Target, a UspA domain-containing protein from Caldisericota (possibly one domain of it): MFKVIILSYDFSKFSEMAIPYVKEFRNFGTEKVILVTALEYEGLSARLVSRSVELSEYKENTIKRLEPVKKEFEEVGLDVGVFVEYGIASEIIVKEAIEEKAGLIIMGALGSGLASNLLGSTVQNVLKISPVPVFIVPAK

Starting binder, a 113-residue nanobody, numbered sequentially along the chain: DVQLVESGGGLVQPGGSLRLSCAASESTFSGYDMAWYRQGPGEQRELVAVITPRGGAAYADSVKGRFTISRDNAKNMVYLLMSNLRPEDTAVYYCNRLGSTPWGQGTQVTVSS

Here is the predicted structure of the unmutated complex.
Amino acid sequence: MFKVIILSYDFSKFSEMAIPYVKEFRNFGTEKVILVTALEYEGLSARLVSRSVELSEYKENTIKRLEPVKKEFEEVGLDVGVFVEYGIASEIIVKEAIEEKAGLIIMGALGSGLASNLLGSTVQNVLKISPVPVFIVPAK
Amino acid sequence: DVQLVESGGGLVQPGGSLRLSCAASESTFSGYDMAWYRQGPGEQRELVAVITPRGGAAYADSVKGRFTISRDNAKNMVYLLMSNLRPEDTAVYYCNRLGSTPWGQGTQVTVSS
Repeated sequence: MFKVIILSYDFSKFSEMAIPYVKEFRNFGTEKVILVTALEYEGLSARLVSRSVELSEYKENTIKRLEPVKKEFEEVGLDVGVFVEYGIASEIIVKEAIEEKAGLIIMGALGSGLASNLLGSTVQNVLKISPVPVFIVPAK
Repeated sequence: DVQLVESGGGLVQPGGSLRLSCAASESTFSGYDMAWYRQGPGEQRELVAVITPRGGAAYADSVKGRFTISRDNAKNMVYLLMSNLRPEDTAVYYCNRLGSTPWGQGTQVTVSS
């Protein structure tokens, strides 16, 4: 049932707190985890285009930054996919879950934005549209 | 799978206009930032314009005020309206998800008098 799972990862401490939980799913039959990182263009990306910075380099560097997390999961016997794309985070996460036939999405409760509420906006939007269970890791 | 078909290129005189089109699959298009790139003879591919799913757009300095990117989310289409074309705009033009590596064949734009 949980052979393939999605981990939404945004480099925040909240997404890092989800890593031990993903490892535990190996004990429940999980074989593969897909790391999904959405790059948001509307703020920082507009400046990158304006300054002639190569946006594909930013995507490539993000993939490289995921290598330590990928190795952590590989060390416990999980197969690991990596998916980094520009766009709306909640839509990318859900579309990747559908395309990979994942049975579960795992997310931290908060993201890298201002964390003054209980649930981040990406989590709230994923809950509205996800066709699969969402496992939310608390901020504590 | 990324499937992209660029069209609308051709030979045009300086000061002329062209409209490029990009047809994409729904899985390639929906929810993603889309972009136009170009590659001139002997040059590296460069980013020309970006458009978000909600229609926000940004442009390279070399094309600001002359090029307009747009998208039709219902048809999974991206467009580039190019005005006041100059010889330095001569290139093969490509569309893609922003930052993605599978490229289509592109469409040739040649600006020559």

The site on the target comprised helix residues Y41, S52, L55, S56, K59, E91, I92, K95 and E99, strand residues F83, E85 and Y86, and loop residues L48, V49, G87 and I88. All structures and effects on binding were computed, not measured. Each mutant was built on the best design so far, called the reference, and compared with it. The first reference was the starting nanobody, which could not be placed reliably on the target.

With V50->F + T52->V in CDR2, the predicted interface was less stable. The mutations added an aromatic ring and removed a hydroxyl, but neither design had a dependable placement, so no contacts could explain the decline. The pair was dropped.

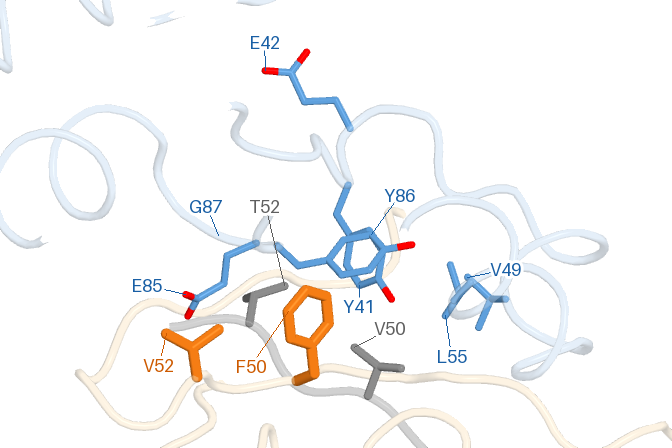
V50->F + T52->V near target Y41, V49 and Y86, with old side chains in gray, new ones in orange and target residues in blue. Each close-up shows one of several predicted models, with close polar atoms joined by dashes; a bond that most other predictions lack is treated as absent in the text.

Swapping in S100->H in CDR3 gave a weaker predicted binder. A small hydroxyl side chain had become a larger imidazole, but the placement remained uncertain and offered no structural reason. S100 stayed.

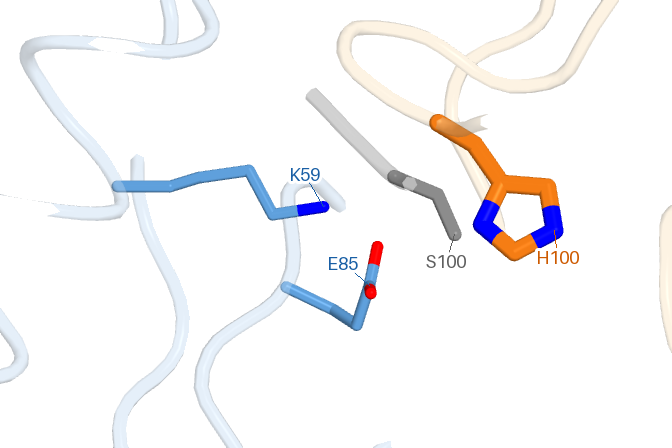
S100->H with target K59 and E85.

Y32->F in CDR1 tightened the modelled hold on the target. The nanobody now took up a well-defined position, with F32 against target F83, E85 and I92. Only a hydroxyl had been removed, which suggested that this largely nonpolar patch suited a plain ring better than one with a polar tip. This mutant became the reference.

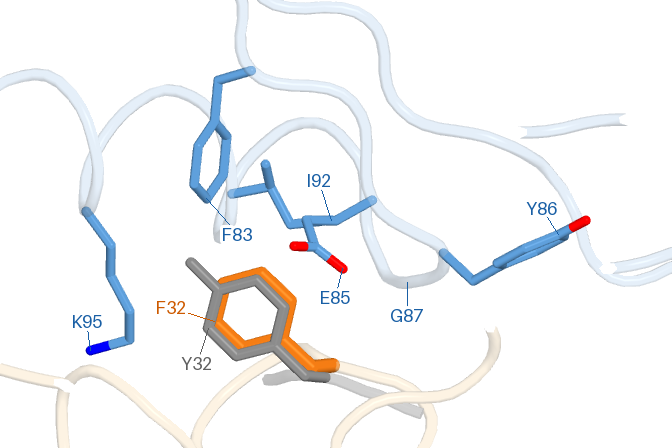
Y32->F with target F83, E85 and I92.

After F32->Y + L98->Q, the computed interface was far less stable, and the placement became uncertain again. In the reference, L98 of CDR3 had rested against target Y41, L55 and Y86. Both mutations put polar groups at hydrophobic contacts. Since restoring the tyrosine undid the previous gain, the cost of glutamine could not be separated out. Neither was kept.

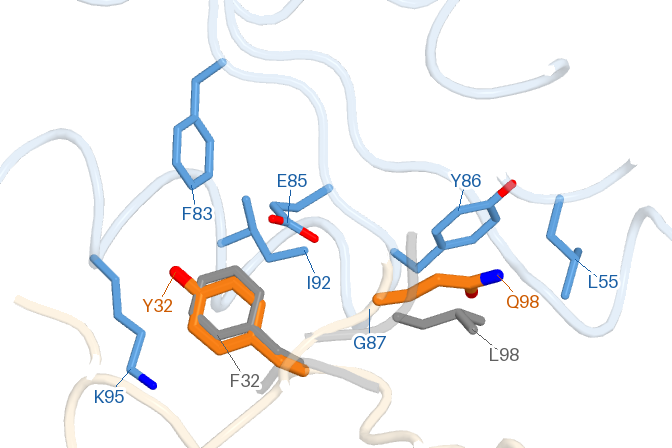
F32->Y + L98->Q with target L55, F83, Y86 and I92.

Introducing S30->P + F32->K in CDR1 produced a much weaker predicted binder with no settled position. Binder S30 had lain against target K95, and F32 against F83, E85 and I92. Lysine probably suited that greasy patch poorly, and proline may have constrained the loop, but either could have been responsible. The reference was retained.

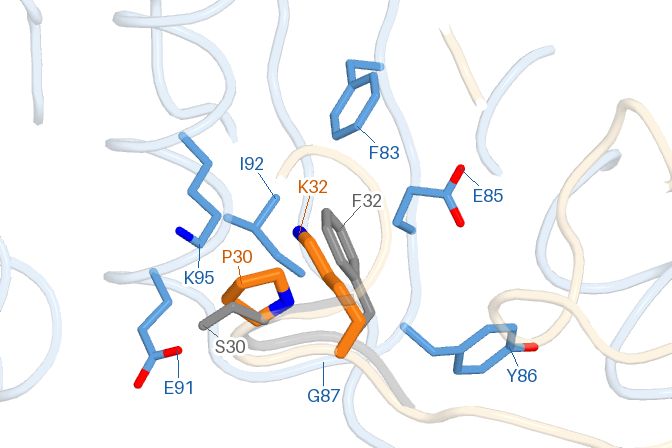
S30->P + F32->K laid onto the earlier design's pose, with target F83, I92 and K95.

L98->R + G99->A in CDR3 left the modelled grip far looser, again without a reliable placement. Previously, L98 had met target Y41, L55 and Y86, while the G99 backbone had hydrogen-bonded to target K59. A charged arginine among those hydrophobic side chains was a plausible cause, although this mutant did not isolate it. The pair was discarded.

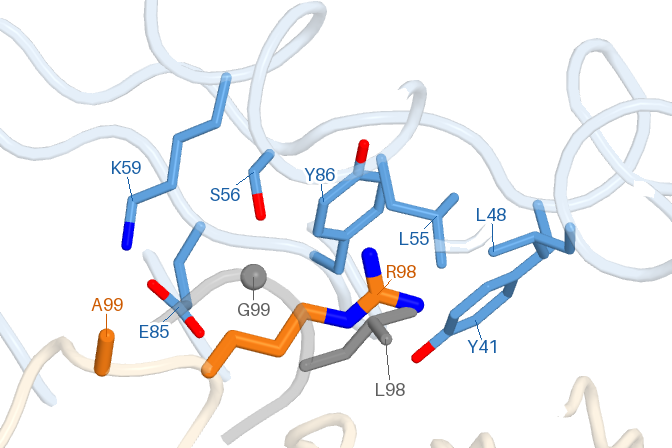
L98->R + G99->A with target Y41, L55, K59 and Y86.

The predicted interface after D33->Y + S100->H was about as stable as before. In CDR1, Y33 kept the aspartate's main-chain hydrogen bond and contact with target Y86. It also reached target E40, Y41, L44 and G87 and hydrogen-bonded to the Y41 backbone. However, H100 only grazed target K59 and E85, whereas serine had hydrogen-bonded to K59, and binder T52 lost touch with target L44. Gains and losses may have cancelled, and the reference stood.

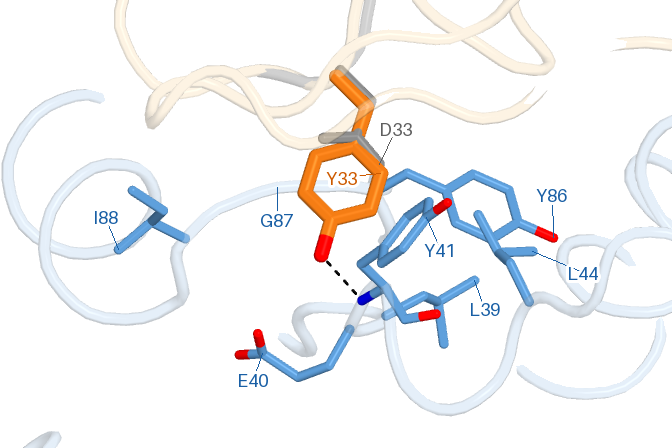
D33->Y with target E40, Y41, L44 and Y86.

With P53->A in CDR2, the nanobody became a much stronger predicted binder. Alanine lay against target I88 just as proline had, and the contact changes appeared elsewhere. Binder T28 and S30 gained hydrogen bonds to target K95, the G99 backbone gained one to target S56, and T52 left target L44. Removing the rigid proline ring may have let the loops seat more favorably. This became the reference.

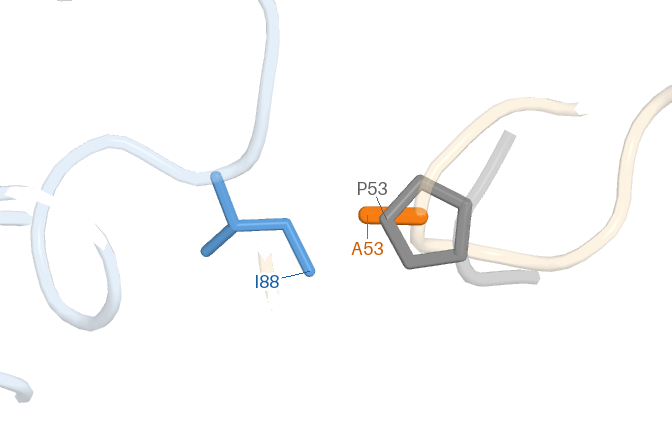
P53->A with target I88.

G31->R in CDR1 greatly loosened the computed hold. Arginine kept the main-chain hydrogen bond with target I88, lay along E91, I92 and K95, and formed a salt bridge with E99. Yet the glycine's backbone hydrogen bond to target E91 disappeared, as did the bond from binder S30 to K95. The loop's close fit apparently mattered more than an added charge pair, so G31 stayed.

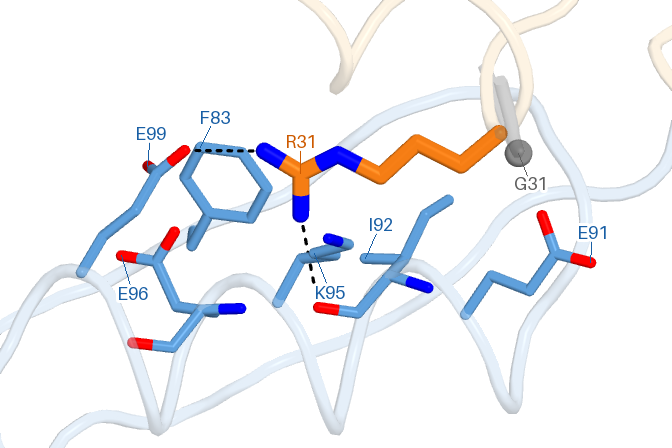
G31->R with target E91, I92, K95 and E99.

After R54->Q in CDR2, the modelled interface was roughly as stable as the reference's. Both side chains leaned on target I88, suggesting that this contact did not need a positive charge. The mutation was not carried forward.

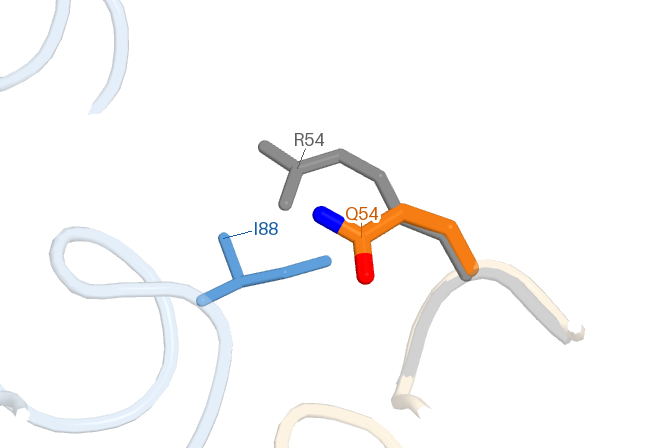
R54->Q with target I88.

Swapping in Y59->W in CDR2 gave a design predicted to bind much like the reference. The tyrosine had only brushed target V49, and tryptophan brushed A46 and V49. The position seemed too peripheral for a larger ring to help, and the tyrosine was kept.

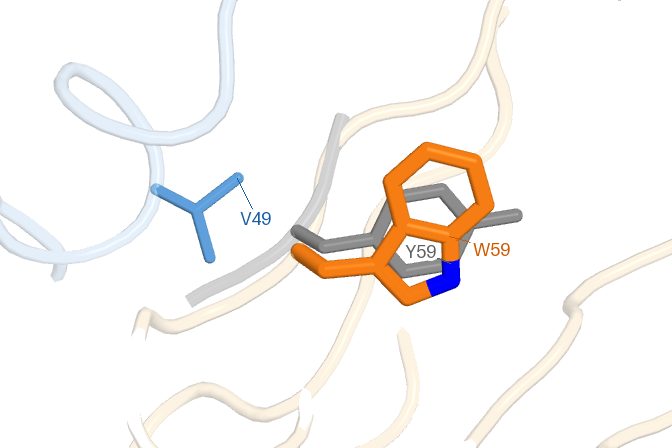
Y59->W with target V49.

Y59->F + L98->N made the predicted hold far looser. Binder F59 had no consistent partner, and N98 merely skimmed target K59 and Y86, giving up the leucine's fit against Y41, L55 and Y86. Hydrogen bonds from binder S30 to target K95 and from G99 to target S56 were lost, though S100 gained one to target E85. Since the binder's Y59 had contributed little contact, the short, polar asparagine was the likelier cause. Both mutations were dropped.

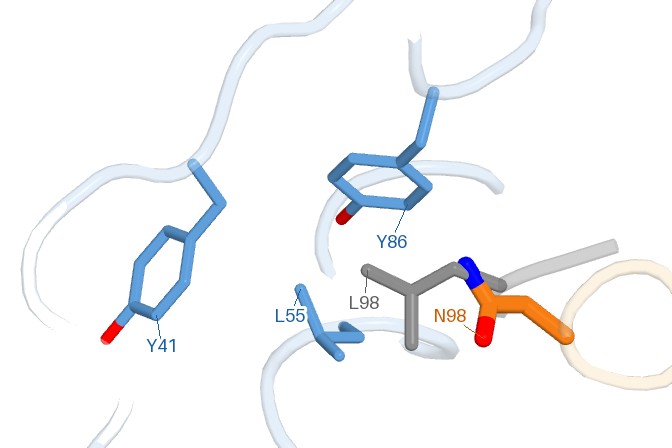
L98->N with target Y41, L55 and Y86.

With A58->D + G99->A, the computed interface was more stable. In CDR2, D58 preserved the alanine's contact with target Y41 and added a hydrogen bond to it. In CDR3, A99 met target Y86, and its backbone bonded to K59 in place of S56. Binder S100 also gained a hydrogen bond to target E85. Either mutation could have supplied the benefit, but alanine was evidently tolerated at 99, pointing to L98->R as the trouble in its earlier pairing. This mutant became the reference.

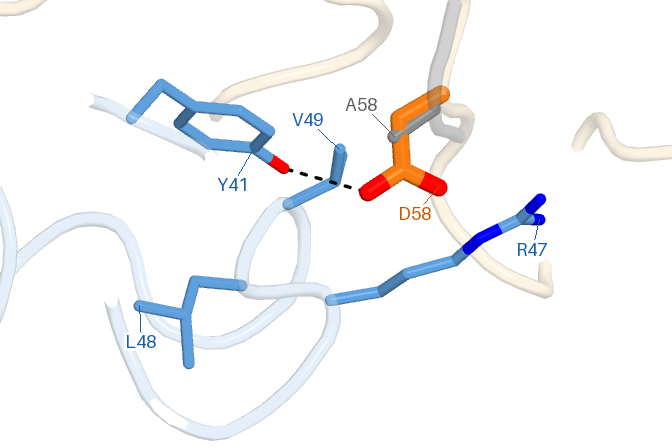
A58->D with target Y41, L48 and V49.

Introducing R97->E in CDR3 yielded a weaker predicted binder. Arginine had formed a salt bridge with target E85, despite sitting near the positive K95. Glutamate replaced that bridge with a close approach of like charges, which probably explained the decline. R97 was retained.

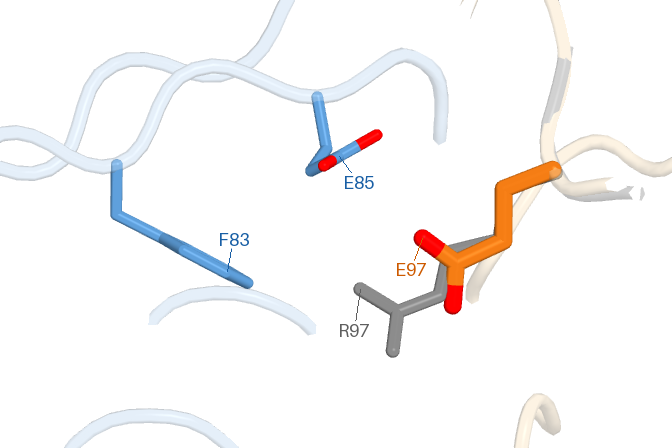
R97->E with target F83 and E85.

A53->S + S100->T loosened the modelled grip. Binder S53 still lay against target I88, and T100 still hydrogen-bonded to target K59 and E85, so the contacts did not account for the result. A hydroxyl beside isoleucine or a branched side chain at 100 might have been unfavorable. Neither mutation was kept.

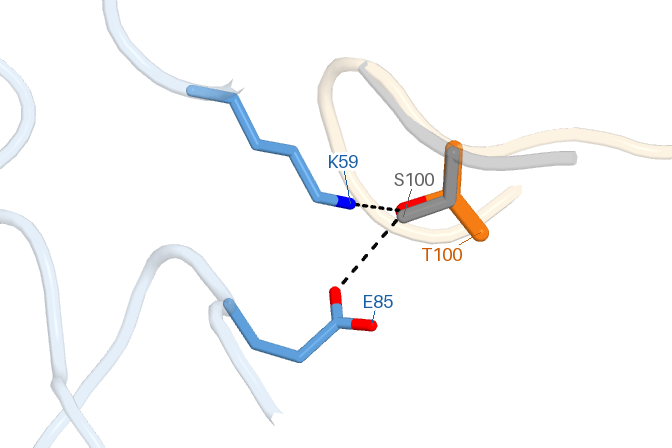
S100->T with target K59 and E85.

The predicted interface was less stable after V50->S in CDR2. Valine had sat against target Y41, whereas serine made only a glancing contact with L48. Binder D58 also lost both its contact and its hydrogen bond with Y41. The valine therefore seemed to support the arrangement around that ring, and it stayed.

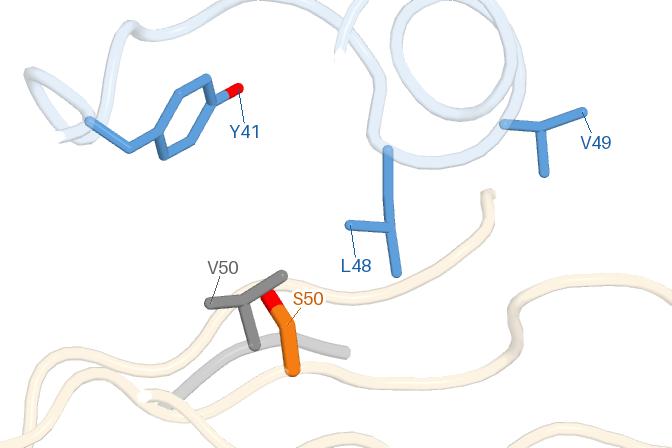
V50->S with target Y41, L48 and V49.

Swapping in D33->E in CDR1 made for a weaker predicted binder. Glutamate kept the main-chain bond and contact with target Y86, reached Y41 and G87, and hydrogen-bonded to the Y41 backbone. These additions did not explain the decline. As with tyrosine here, a longer reach brought no overall gain, and D33 remained.

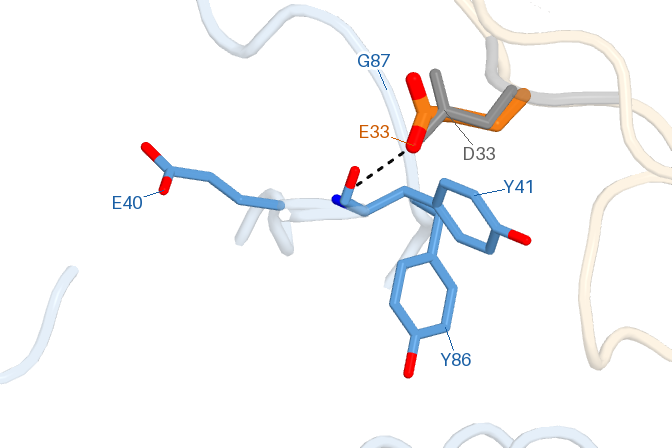
D33->E with target E40, Y41, Y86 and G87.

S100->I in CDR3 left the computed hold looser. Serine had hydrogen-bonded to target K59 and E85, while isoleucine, with no polar group on its side chain, made only faint contact with them. Together with the histidine and threonine mutants, this suggested a preference for a small, unbranched polar residue. The mutation was dropped.

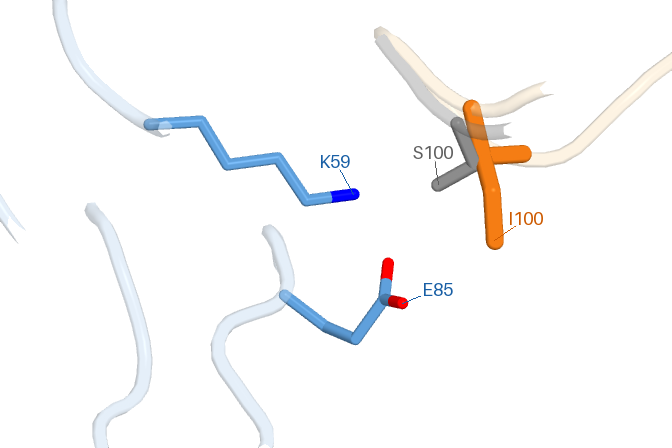
S100->I with target K59 and E85.

The best design carried Y32->F + P53->A + A58->D + G99->A. Its predicted binding was far better than the starting nanobody's, and its interface was modelled with confidence.

Final sequence: DVQLVESGGGLVQPGGSLRLSCAASESTFSGFDMAWYRQGPGEQRELVAVITARGGADYADSVKGRFTISRDNAKNMVYLLMSNLRPEDTAVYYCNRLASTPWGQGTQVTVSS

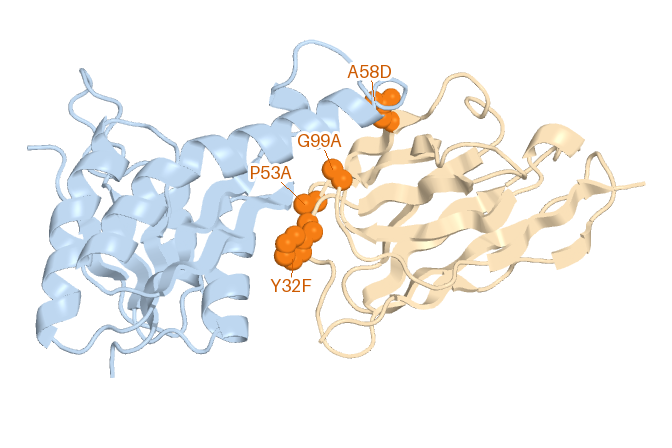
The whole final complex, with the target in pale blue, the binder in pale orange and side chains that differ from the start as orange spheres.

For this target, the predictions favored hydrophobic anchors on either side of a main-chain pairing. Binder F32 offered a plain aromatic ring to target F83, E85, I92 and K95, while L98 offered an aliphatic side chain to Y41, L55 and Y86. The backbones of binder G31 and D33 hydrogen-bonded with those of target I88 and Y86. Target Y41 was also met by binder V50, T52 and D58, with valine preferred to serine at 50. Alanine was strongly preferred to proline at 53, beside target I88.

Around this core, the predictions favored a positive residue at 97 facing target E85 and a serine at 100 bonding to K59 and E85. Binder T28 and S30 added hydrogen bonds to target K95 and E91, respectively. D58 and A99 were supported only as a pair, while positions 54 and 59 each tolerated a substitution without benefit.

The computed outcomes argued against polar or charged residues at 32 and 98, though most of that evidence came from double mutants. They also disfavored arginine in place of G31, an acid at 97 and larger side chains at 100. Extra contacts alone did not assure better predicted binding, as the longer side chains at 31 and 33 showed.